Reshaping an antibody against HyaF

Our target is the hydrogenase-1 operon protein HyaF from Candidatus Kryptonia, or possibly one domain of it. The site combines an acidic helical stretch with neighbouring strands and loops.

Here is the target: MQPDLMNAVFLLSEIKHALVDLKNEGKKKVINLSNFPLSNDEARFIDEKLGRGNVKIIYEGTELTVWQETGISGVWWGEYRNSNGKVILRTIEITFYPELAMSQIEDIEEGIDKLDEILKDLKGV

And here is the starting antibody Fv: VH: EVKLVESGGGLVKPGGSLKLSCTASGIDFSKERMSWVRQIPEKRLEWVASIFTTGRGFYPDSVKGRFTISRDNVRNILYLQMSSLRSEDTALYYCARGKRFDYWGQGTLVTVSS VL: DIVMTQAAFSNPVTLGTSASISCRSTKSLLGNGAYAYLYWYLQKPGQSPQLLIYQNLIRASGVPDRFSSSGSGTDFTLRISRVEAEDVGVYYCAQGLQRPYTFGGGTKLEIK

Here is the predicted structure of the unmutated complex.
């Protein structure tokens, strides 16, 4: 193990532990990479070792957010940008599915109201 | 530039009524949830009402049945109709945008005093 | 109703050092996942509240990176590194997990 990769090895070990917890207990985890002291070489090493999977989720609101599943199932890159396009948060998310991409109950309640309006308009035609 | 401007505050006696307005610009108002939040000066903030883009309003028990939130999506105006006012309703009333309250107006003062 | 609790005053801090502001809820704000429905607002003297952080993690647009939030479940901490004079004001936490949405009582940041 190269001494200049110590933090990368620690991060990969943390990811493995989180995957075991996800498998055995359904316990999800978000790792904030802004709080992790990775060199550029370490970040590139992690990116290469995790690889890229087949699923990408894009939130195209006022702020752009991208989740990319890695080559390790259940491990996702998260990249959060502000309205100016600047990256403000990078995460590794250990989960079956990025939870912030899910519709919330309040959003679904509003969606039902919108559909009721559409249906009322069509019946009045 | 997002701008929210409240108006309609004033002095009113207990049991009275008052209608607040909030004029919005710089946003797609018809696609935004909107809320009213009140503050006793330099004290706790209290959520007062929220409204869906469809016009359905929601309230805490402290104001339910006395306050009605509404919106004019053509003129980009949010309203709060207050009735049966009590002294504890005295506060600075802000309108706020969205689920996150990411923009706030400067507030309009409502004073309920005998 | 979910009660949000904050101390009314922070420990006074020296400019350029770090400050921490605590917030506690009577119910876990995680909902069904790992993200908390926890928000931080700053009210500077004479101004309206402004959003600092949402979902306990994401800085709002225009908020400097010296602001961060941590914690999980019922205990949360706003951290301000390299405190500046413009950071003076009252900091409020709030929950967006369920109606009625509720705010903490606010913590006033004081500079030595």
């Amino acid at each position: 193990m190269q001494p200049d990769l110590m933090n990368a090895v620690f991060l990969l070990s943390e990811i493995k532990h989180a995957l075991v917890d996800l498998k055995n207990e359904g316990k999800k985890k978000v790792i904030n990479l802004s709080n992790f002291p990775l060199s550029n070489d370490e970040a590139r090493f992690i990116d290469e070792k995790l690889g890229r999977g087949n699923v990408k989720i894009i939130y195209e609101g006022t702020e752009l957010t991208v989740w990319q599943e890695t080559g390790i199932s259940g491990v996702w890159w998260g990249e959060y940008r502000n309205s100016n396009g600047k990256v403000i948060l990078r995460t590794i998310e250990i989960t079956f599915y990025p939870e912030l991409a899910m519709s919330q109950i309040e959003d679904i309640e509003e969606g039902i109201d919108k559909l009721d309006e559409i249906l009322k308009d069509l019946k009045g035609v | 530039e997002v701008k929210l401007v409240e108006s309609g505050g004033g002095l009113v006696k207990p049991g009275g009524s008052l209608k607040l307005s909030c004029t919005a610009s710089g946003i797609d108002f018809s696609k935004e949830r909107m809320s009213w939040v009140r503050q006793i000066p330099e004290k706790r903030l209290e959520w007062v009402a929220s409204i869906f883009t469809t016009g359905r309003g929601f309230y805490p028990d402290s104001v339910k049945g006395r306050f009605t939130i509404s919106r004019d999506n053509v003129r980009n105006i949010l309203y709060l109709q207050m009735s049966s006012l009590r002294s504890e309703d005295t506060a600075l009333y802000y309108c706020a945008r969205g689920k996150r309250f990411d923009y706030w107006g400067q507030g309009t003062l409502v004073t309920v005093s005998s | 109703d979910i009660v949000m609790t904050q101390a009314a005053f922070s420990n006074p801090v020296t400019l350029g050092t770090s400050a921490s502001i605590s917030c506690r809820s009577t119910k876990s704000l995680l909902g069904n996942g790992a993200y908390a429905y926890l928000y931080w607002y700053l009210q500077k003297p004479g101004q309206s509240p402004q959003l600092l952080i949402y979902q306990n993690l994401i800085r709002a647009s225009g908020v400097p990176d010296r602001f961060s939030s941590s914690g999980s479940g019922t205990d949360f901490t706003l951290r301000i590194s390299r405190v500046e004079a413009e950071d003076v004001g009252v900091y409020y936490c709030a929950q967006g997990l369920q109606r009625p949405y509720t705010f903490g009582g606010g913590t006033k940041l004081e500079i030595k």

Residues are numbered sequentially along each chain, not by an antibody scheme. Every structure and binding effect here is a computed best guess, and nothing has been measured.

Our first candidate is light-chain S61W, in CDR-L2, where the serine hydrogen-bonds to target S83. In the prediction, S61W appears to compromise binding. The tryptophan rests against target N82, and CDR-L1 picks up contacts with target K28 and K29, but these apparently cannot repay the lost hydrogen bond. We keep the serine.

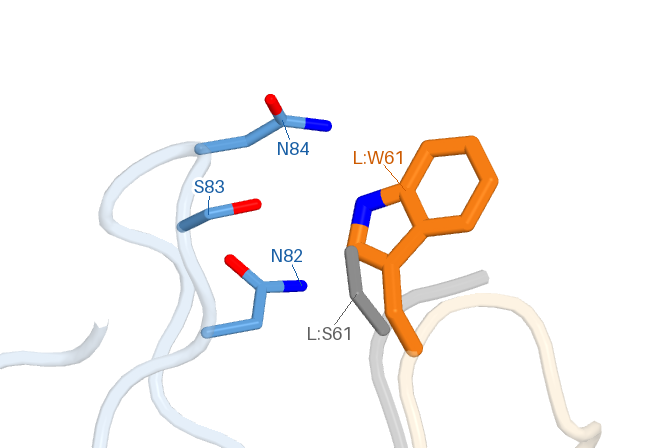
Light-chain S61W beside target N82, S83 and N84, with the old side chain gray, the new one orange and target residues blue. Throughout, dashed lines are the polar contacts of just the one model drawn; only those that persist from model to model count as bonds in the text.

Next comes light-chain Y37R+L57M. The CDR-L1 tyrosine hydrogen-bonds to target Q104, and the CDR-L2 leucine lies against target N32 and L89. As modelled, the pair makes the binder stickier, so we carry both forward. The arginine forms a salt bridge with target E99, while the flexible methionine reaches target V30 and L89. Either charge pairing or a closer hydrophobic fit could be responsible.

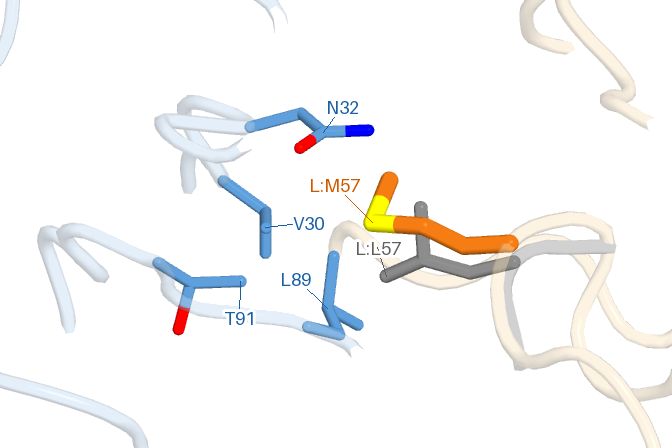
Light-chain L57M among target V30, N32, L89 and T91.

Now take heavy-chain T54D + light-chain G33L. The CDR-H2 threonine hydrogen-bonds to target D113 and touches K114 and E117; the CDR-L1 glycine grazes target K28 and E99. Against the best design so far, the predicted hold is far looser, and we keep neither. No reliable pose emerges, so we can only speculate that aspartate repels the nearby acids, or that leucine strains the loop.

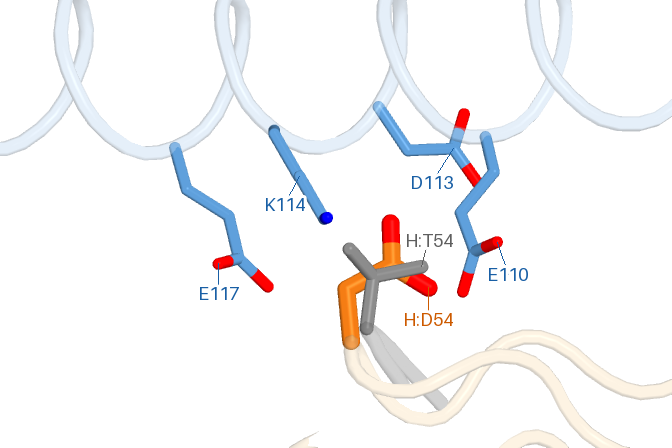
Heavy-chain T54D, overlaid on the earlier pose, near target E110, D113, K114 and E117.

Consider light-chain Y35F+I58L. The tyrosine sits among target V30, E93, E99 and L100, hydrogen-bonding to Y80 and E93, and the isoleucine touches target Y80. For predicted binding, this is an improvement, and both substitutions stay. Phenylalanine gives up the hydroxyl's bonds but keeps the packing and a backbone bond to target E99. Leucine spreads across target Y80, I88 and L89. That broader hydrophobic contact may be the reason, though we cannot separate the two.

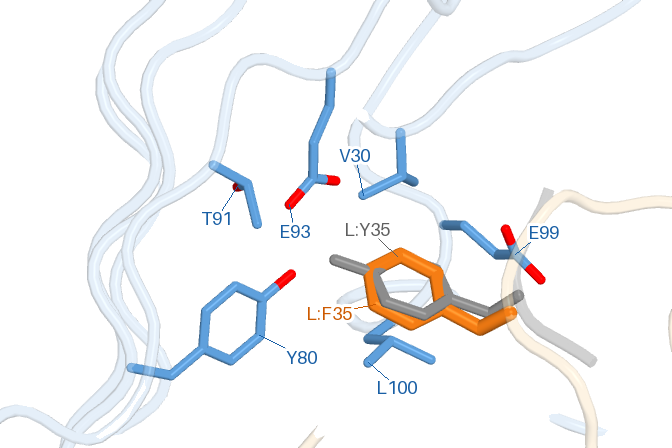
Light-chain Y35F among target V30, Y80, E93, E99 and L100.

In light-chain R37T+R99N, the first arginine by now only brushes target Q104, while the second, in CDR-L3, pairs with target E106 and E109. This candidate is predicted to bind worse, so both arginines remain. Neither replacement makes a lasting contact, and heavy-chain R33 loses part of its grip on the helix. Removing positive charge beside an acidic surface is the likely cost.

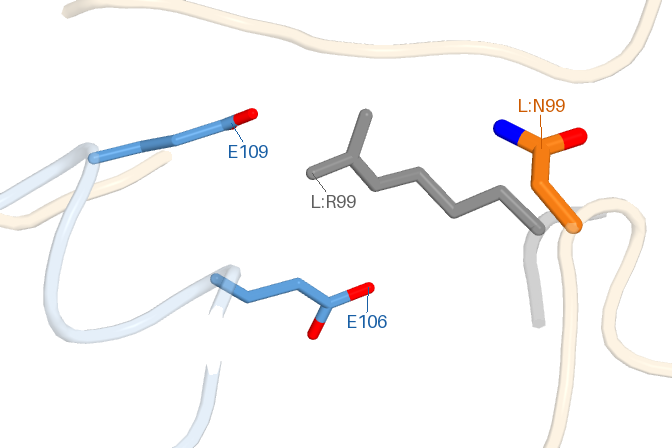
Light-chain R99N beside target E106 and E109.

We turn to light-chain F35L+Q55E. The ring contacts target V30, E93, E99 and L100, and the CDR-L2 glutamine just reaches L100. According to the prediction, this candidate binds far worse than the best design so far, and we drop it. Leucine touches target V30, Y80 and L100 but lets go of E93 and E99, while glutamate settles against L100. Both the missing ring and a charge beside a hydrophobic residue could hurt.

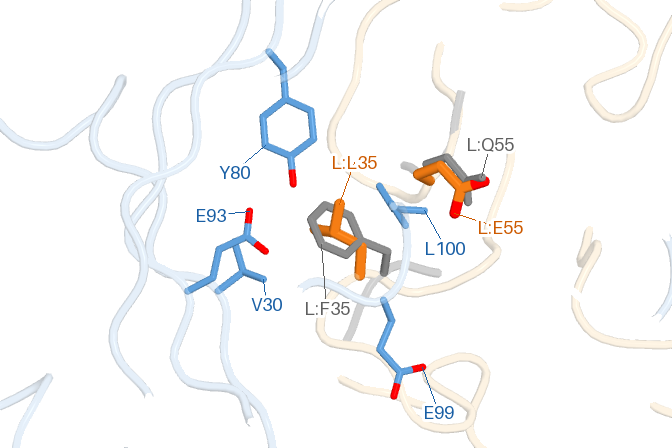
Light-chain F35L+Q55E with target V30, Y80, E93, E99 and L100.

Light-chain G33Y+Y54M changes two marginal contacts: the glycine near target K28 and E99, and a framework tyrosine skimming target E63 and I88. In the model, the pair appears to weaken binding severely, and it is discarded. The new tyrosine touches target E99 and hydrogen-bonds to Q104, the methionine finds no steady partner, and light-chain L58 loses target I88. These contacts hardly explain so large a loss; perhaps the original residues support the loop shapes.

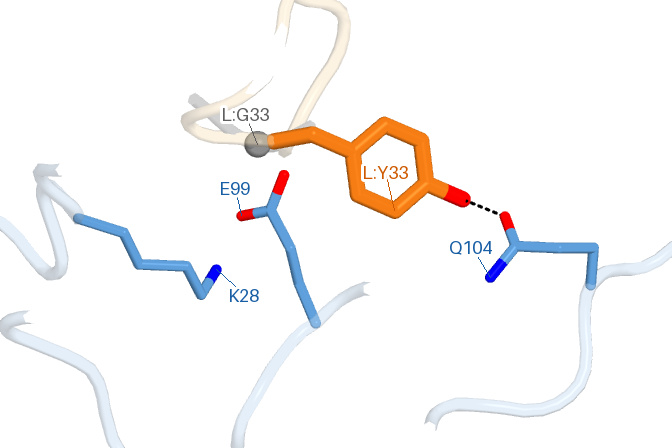
Light-chain G33Y near target K28, E99 and Q104.

Over in CDR-H2 we have heavy-chain F52K+T54Y. The phenylalanine lies on target E109 and E110, and the threonine bonds to target D113. The computed binder is far less sticky, so neither is kept. Lysine reaches target E106 and E110 without forming a salt bridge, and tyrosine touches only target K114. Heavy-chain R33 also loses its bridge to target D107, suggesting a disturbed polar network along the helix.

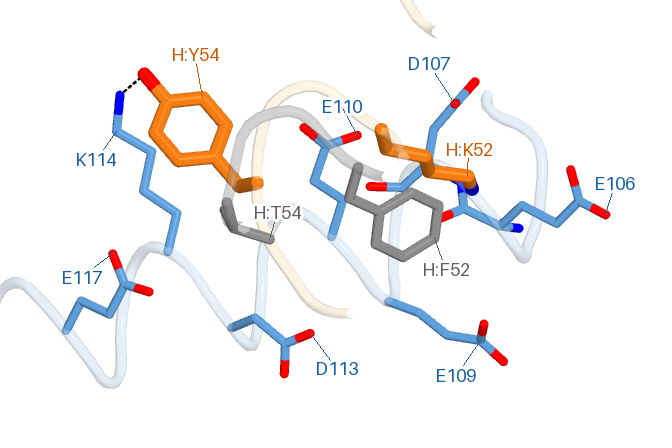
Heavy-chain F52K+T54Y with target E106, D107, E109, E110, D113, K114 and E117.

What about heavy-chain R33Q + light-chain Y54F? This CDR-H1 arginine bridges target E106, D107 and E110, while the tyrosine skims target E63 and I88. The modelled hold is looser than in the best design so far, which stands. Glutamine offers just a hydrogen bond to target E106, and phenylalanine grazes target E63. The lost salt bridges are the obvious suspect, though the missing hydroxyl may contribute.

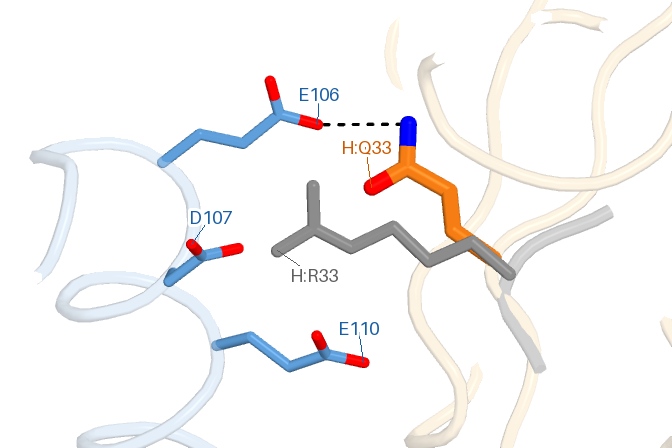
Heavy-chain R33Q facing target E106, D107 and E110.

Back in CDR-L1, we try light-chain A34Y. The alanine touches target K28, K29 and V30, and its backbone bonds to E99. In computed binding, this is a step forward, and we adopt it. Tyrosine keeps those contacts, extends over target E93, T95 and E99, and adds hydrogen bonds to E93 and the E99 backbone. Neighbouring light-chain F35 trades target V30 and E93 for L89. The new ring probably fills space that alanine leaves open.

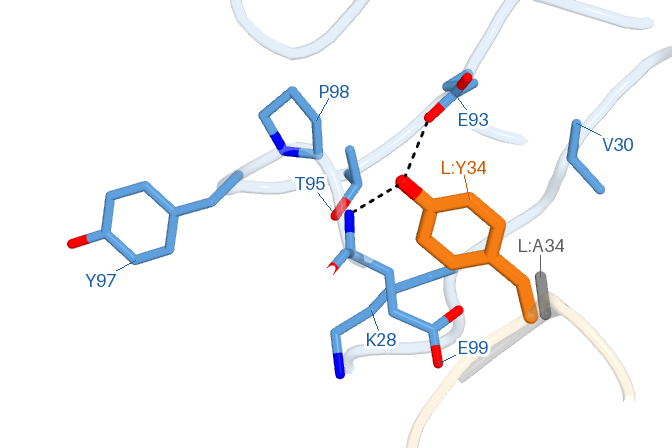
Light-chain A34Y among target K28, V30, E93, T95 and E99.

Heavy-chain R56L + light-chain Y54T replaces a CDR-H2 arginine paired with target D113, along with that peripheral framework tyrosine. The candidate is expected to bind worse and is set aside. Leucine touches target D113 but cannot match its charge, threonine has no stable contact, and heavy-chain R33 and T53 lose some packing on the helix. The missing salt bridge plausibly accounts for part of this.

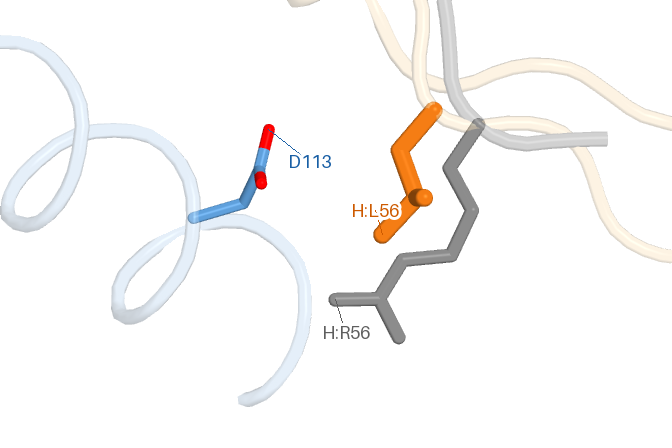
Heavy-chain R56L beside target D113.

Heavy-chain T54D + light-chain Y34K alters the threonine bonded to target D113 and the tyrosine bonded to target E93 and E99. The prediction puts binding far below the best design so far, so we keep neither. There is no trustworthy pose to inspect. Both candidates containing T54D end this way, which suggests repulsion from the acidic helix without isolating it.

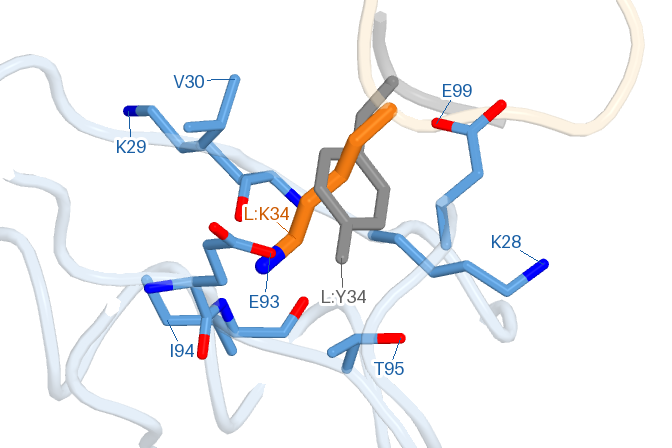
Light-chain Y34K, overlaid on the earlier pose, near target K28, V30, E93, T95 and E99.

Light-chain Y34H changes only the tyrosine that spans target K28, K29, V30, E93, T95 and E99. In the calculation, it appears to reduce binding, and tyrosine stays. Histidine touches the same residues and still bonds to target E93, but loses the bond to the E99 backbone. A smaller, more polar ring may fit less snugly.

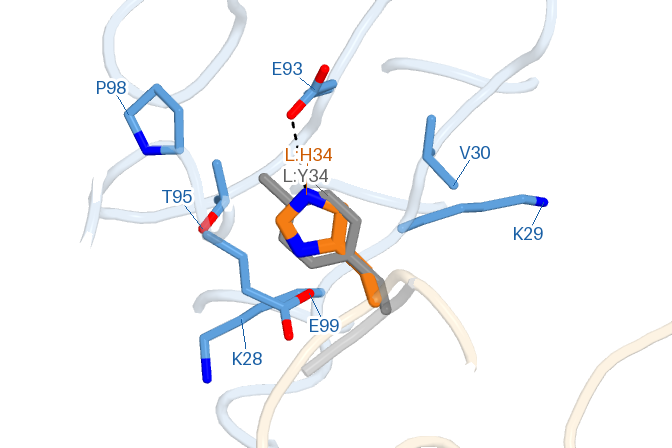
Light-chain Y34H among target K28, K29, V30, E93, T95 and E99.

Heavy-chain F52W + light-chain Y34W enlarges the ring on target E109 and E110 and the ring bonded to target E93. The modelled binder becomes far less sticky, and both are dropped. Heavy-chain W52 reaches target D113, while heavy-chain R56 loses its salt bridge there. Light-chain W34 loses target K29, E93 and the bond to the E99 backbone. Extra bulk seems to displace useful polar contacts.

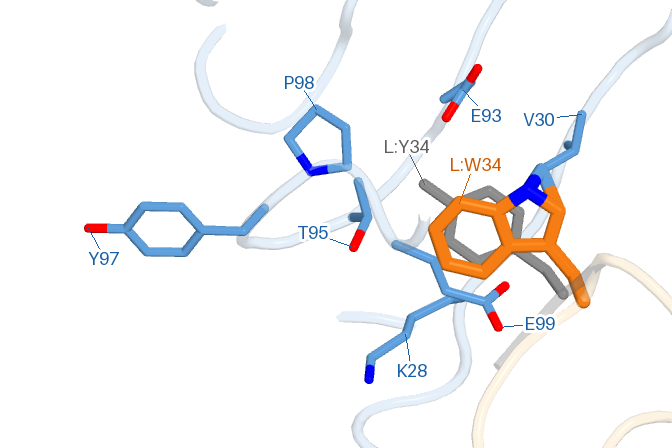
Light-chain Y34W among target K28, V30, E93, T95 and E99.

Our best design overall therefore carries light-chain A34Y+Y35F+Y37R+L57M+I58L. It is predicted to bind far better than the start, with a confidently modelled interface.

Here is its sequence: VH: EVKLVESGGGLVKPGGSLKLSCTASGIDFSKERMSWVRQIPEKRLEWVASIFTTGRGFYPDSVKGRFTISRDNVRNILYLQMSSLRSEDTALYYCARGKRFDYWGQGTLVTVSS VL: DIVMTQAAFSNPVTLGTSASISCRSTKSLLGNGYFARLYWYLQKPGQSPQLLIYQNMLRASGVPDRFSSSGSGTDFTLRISRVEAEDVGVYYCAQGLQRPYTFGGGTKLEIK

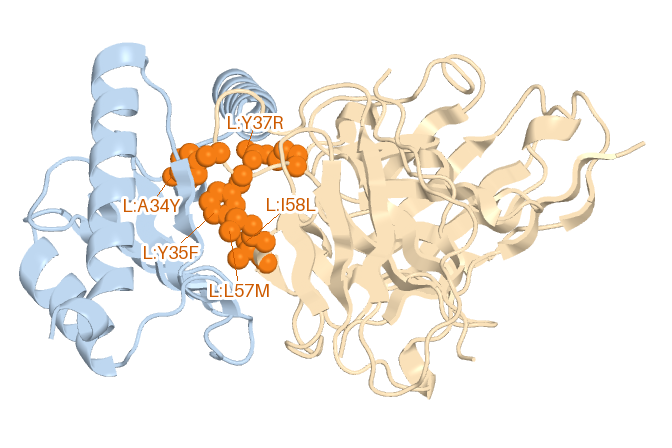
The final complex, with the target pale blue, the binder pale orange and the substituted side chains as orange spheres.

So what does this target want? Along its acidic helix, the predictions favor arginines at heavy-chain 33 and 56 and light-chain 99, with phenylalanine at heavy-chain 52 and a small, hydrogen-bonding threonine at heavy-chain 54. Heavy-chain T53, K99 and R100 also engage target acids, but go untested.

Across the strands and loops, they favor light-chain tyrosine at 34, the only gain traced to a single substitution, and serine over tryptophan at light-chain 61. Paired substitutions support light-chain F35, M57 and L58 on the hydrophobic patch, and light-chain R37 near target E99.

They argue against adding acids or removing arginines at this interface, shrinking or enlarging the favored rings, and disturbing light-chain G33 and Y54, although most of those cautions also rest on pairs.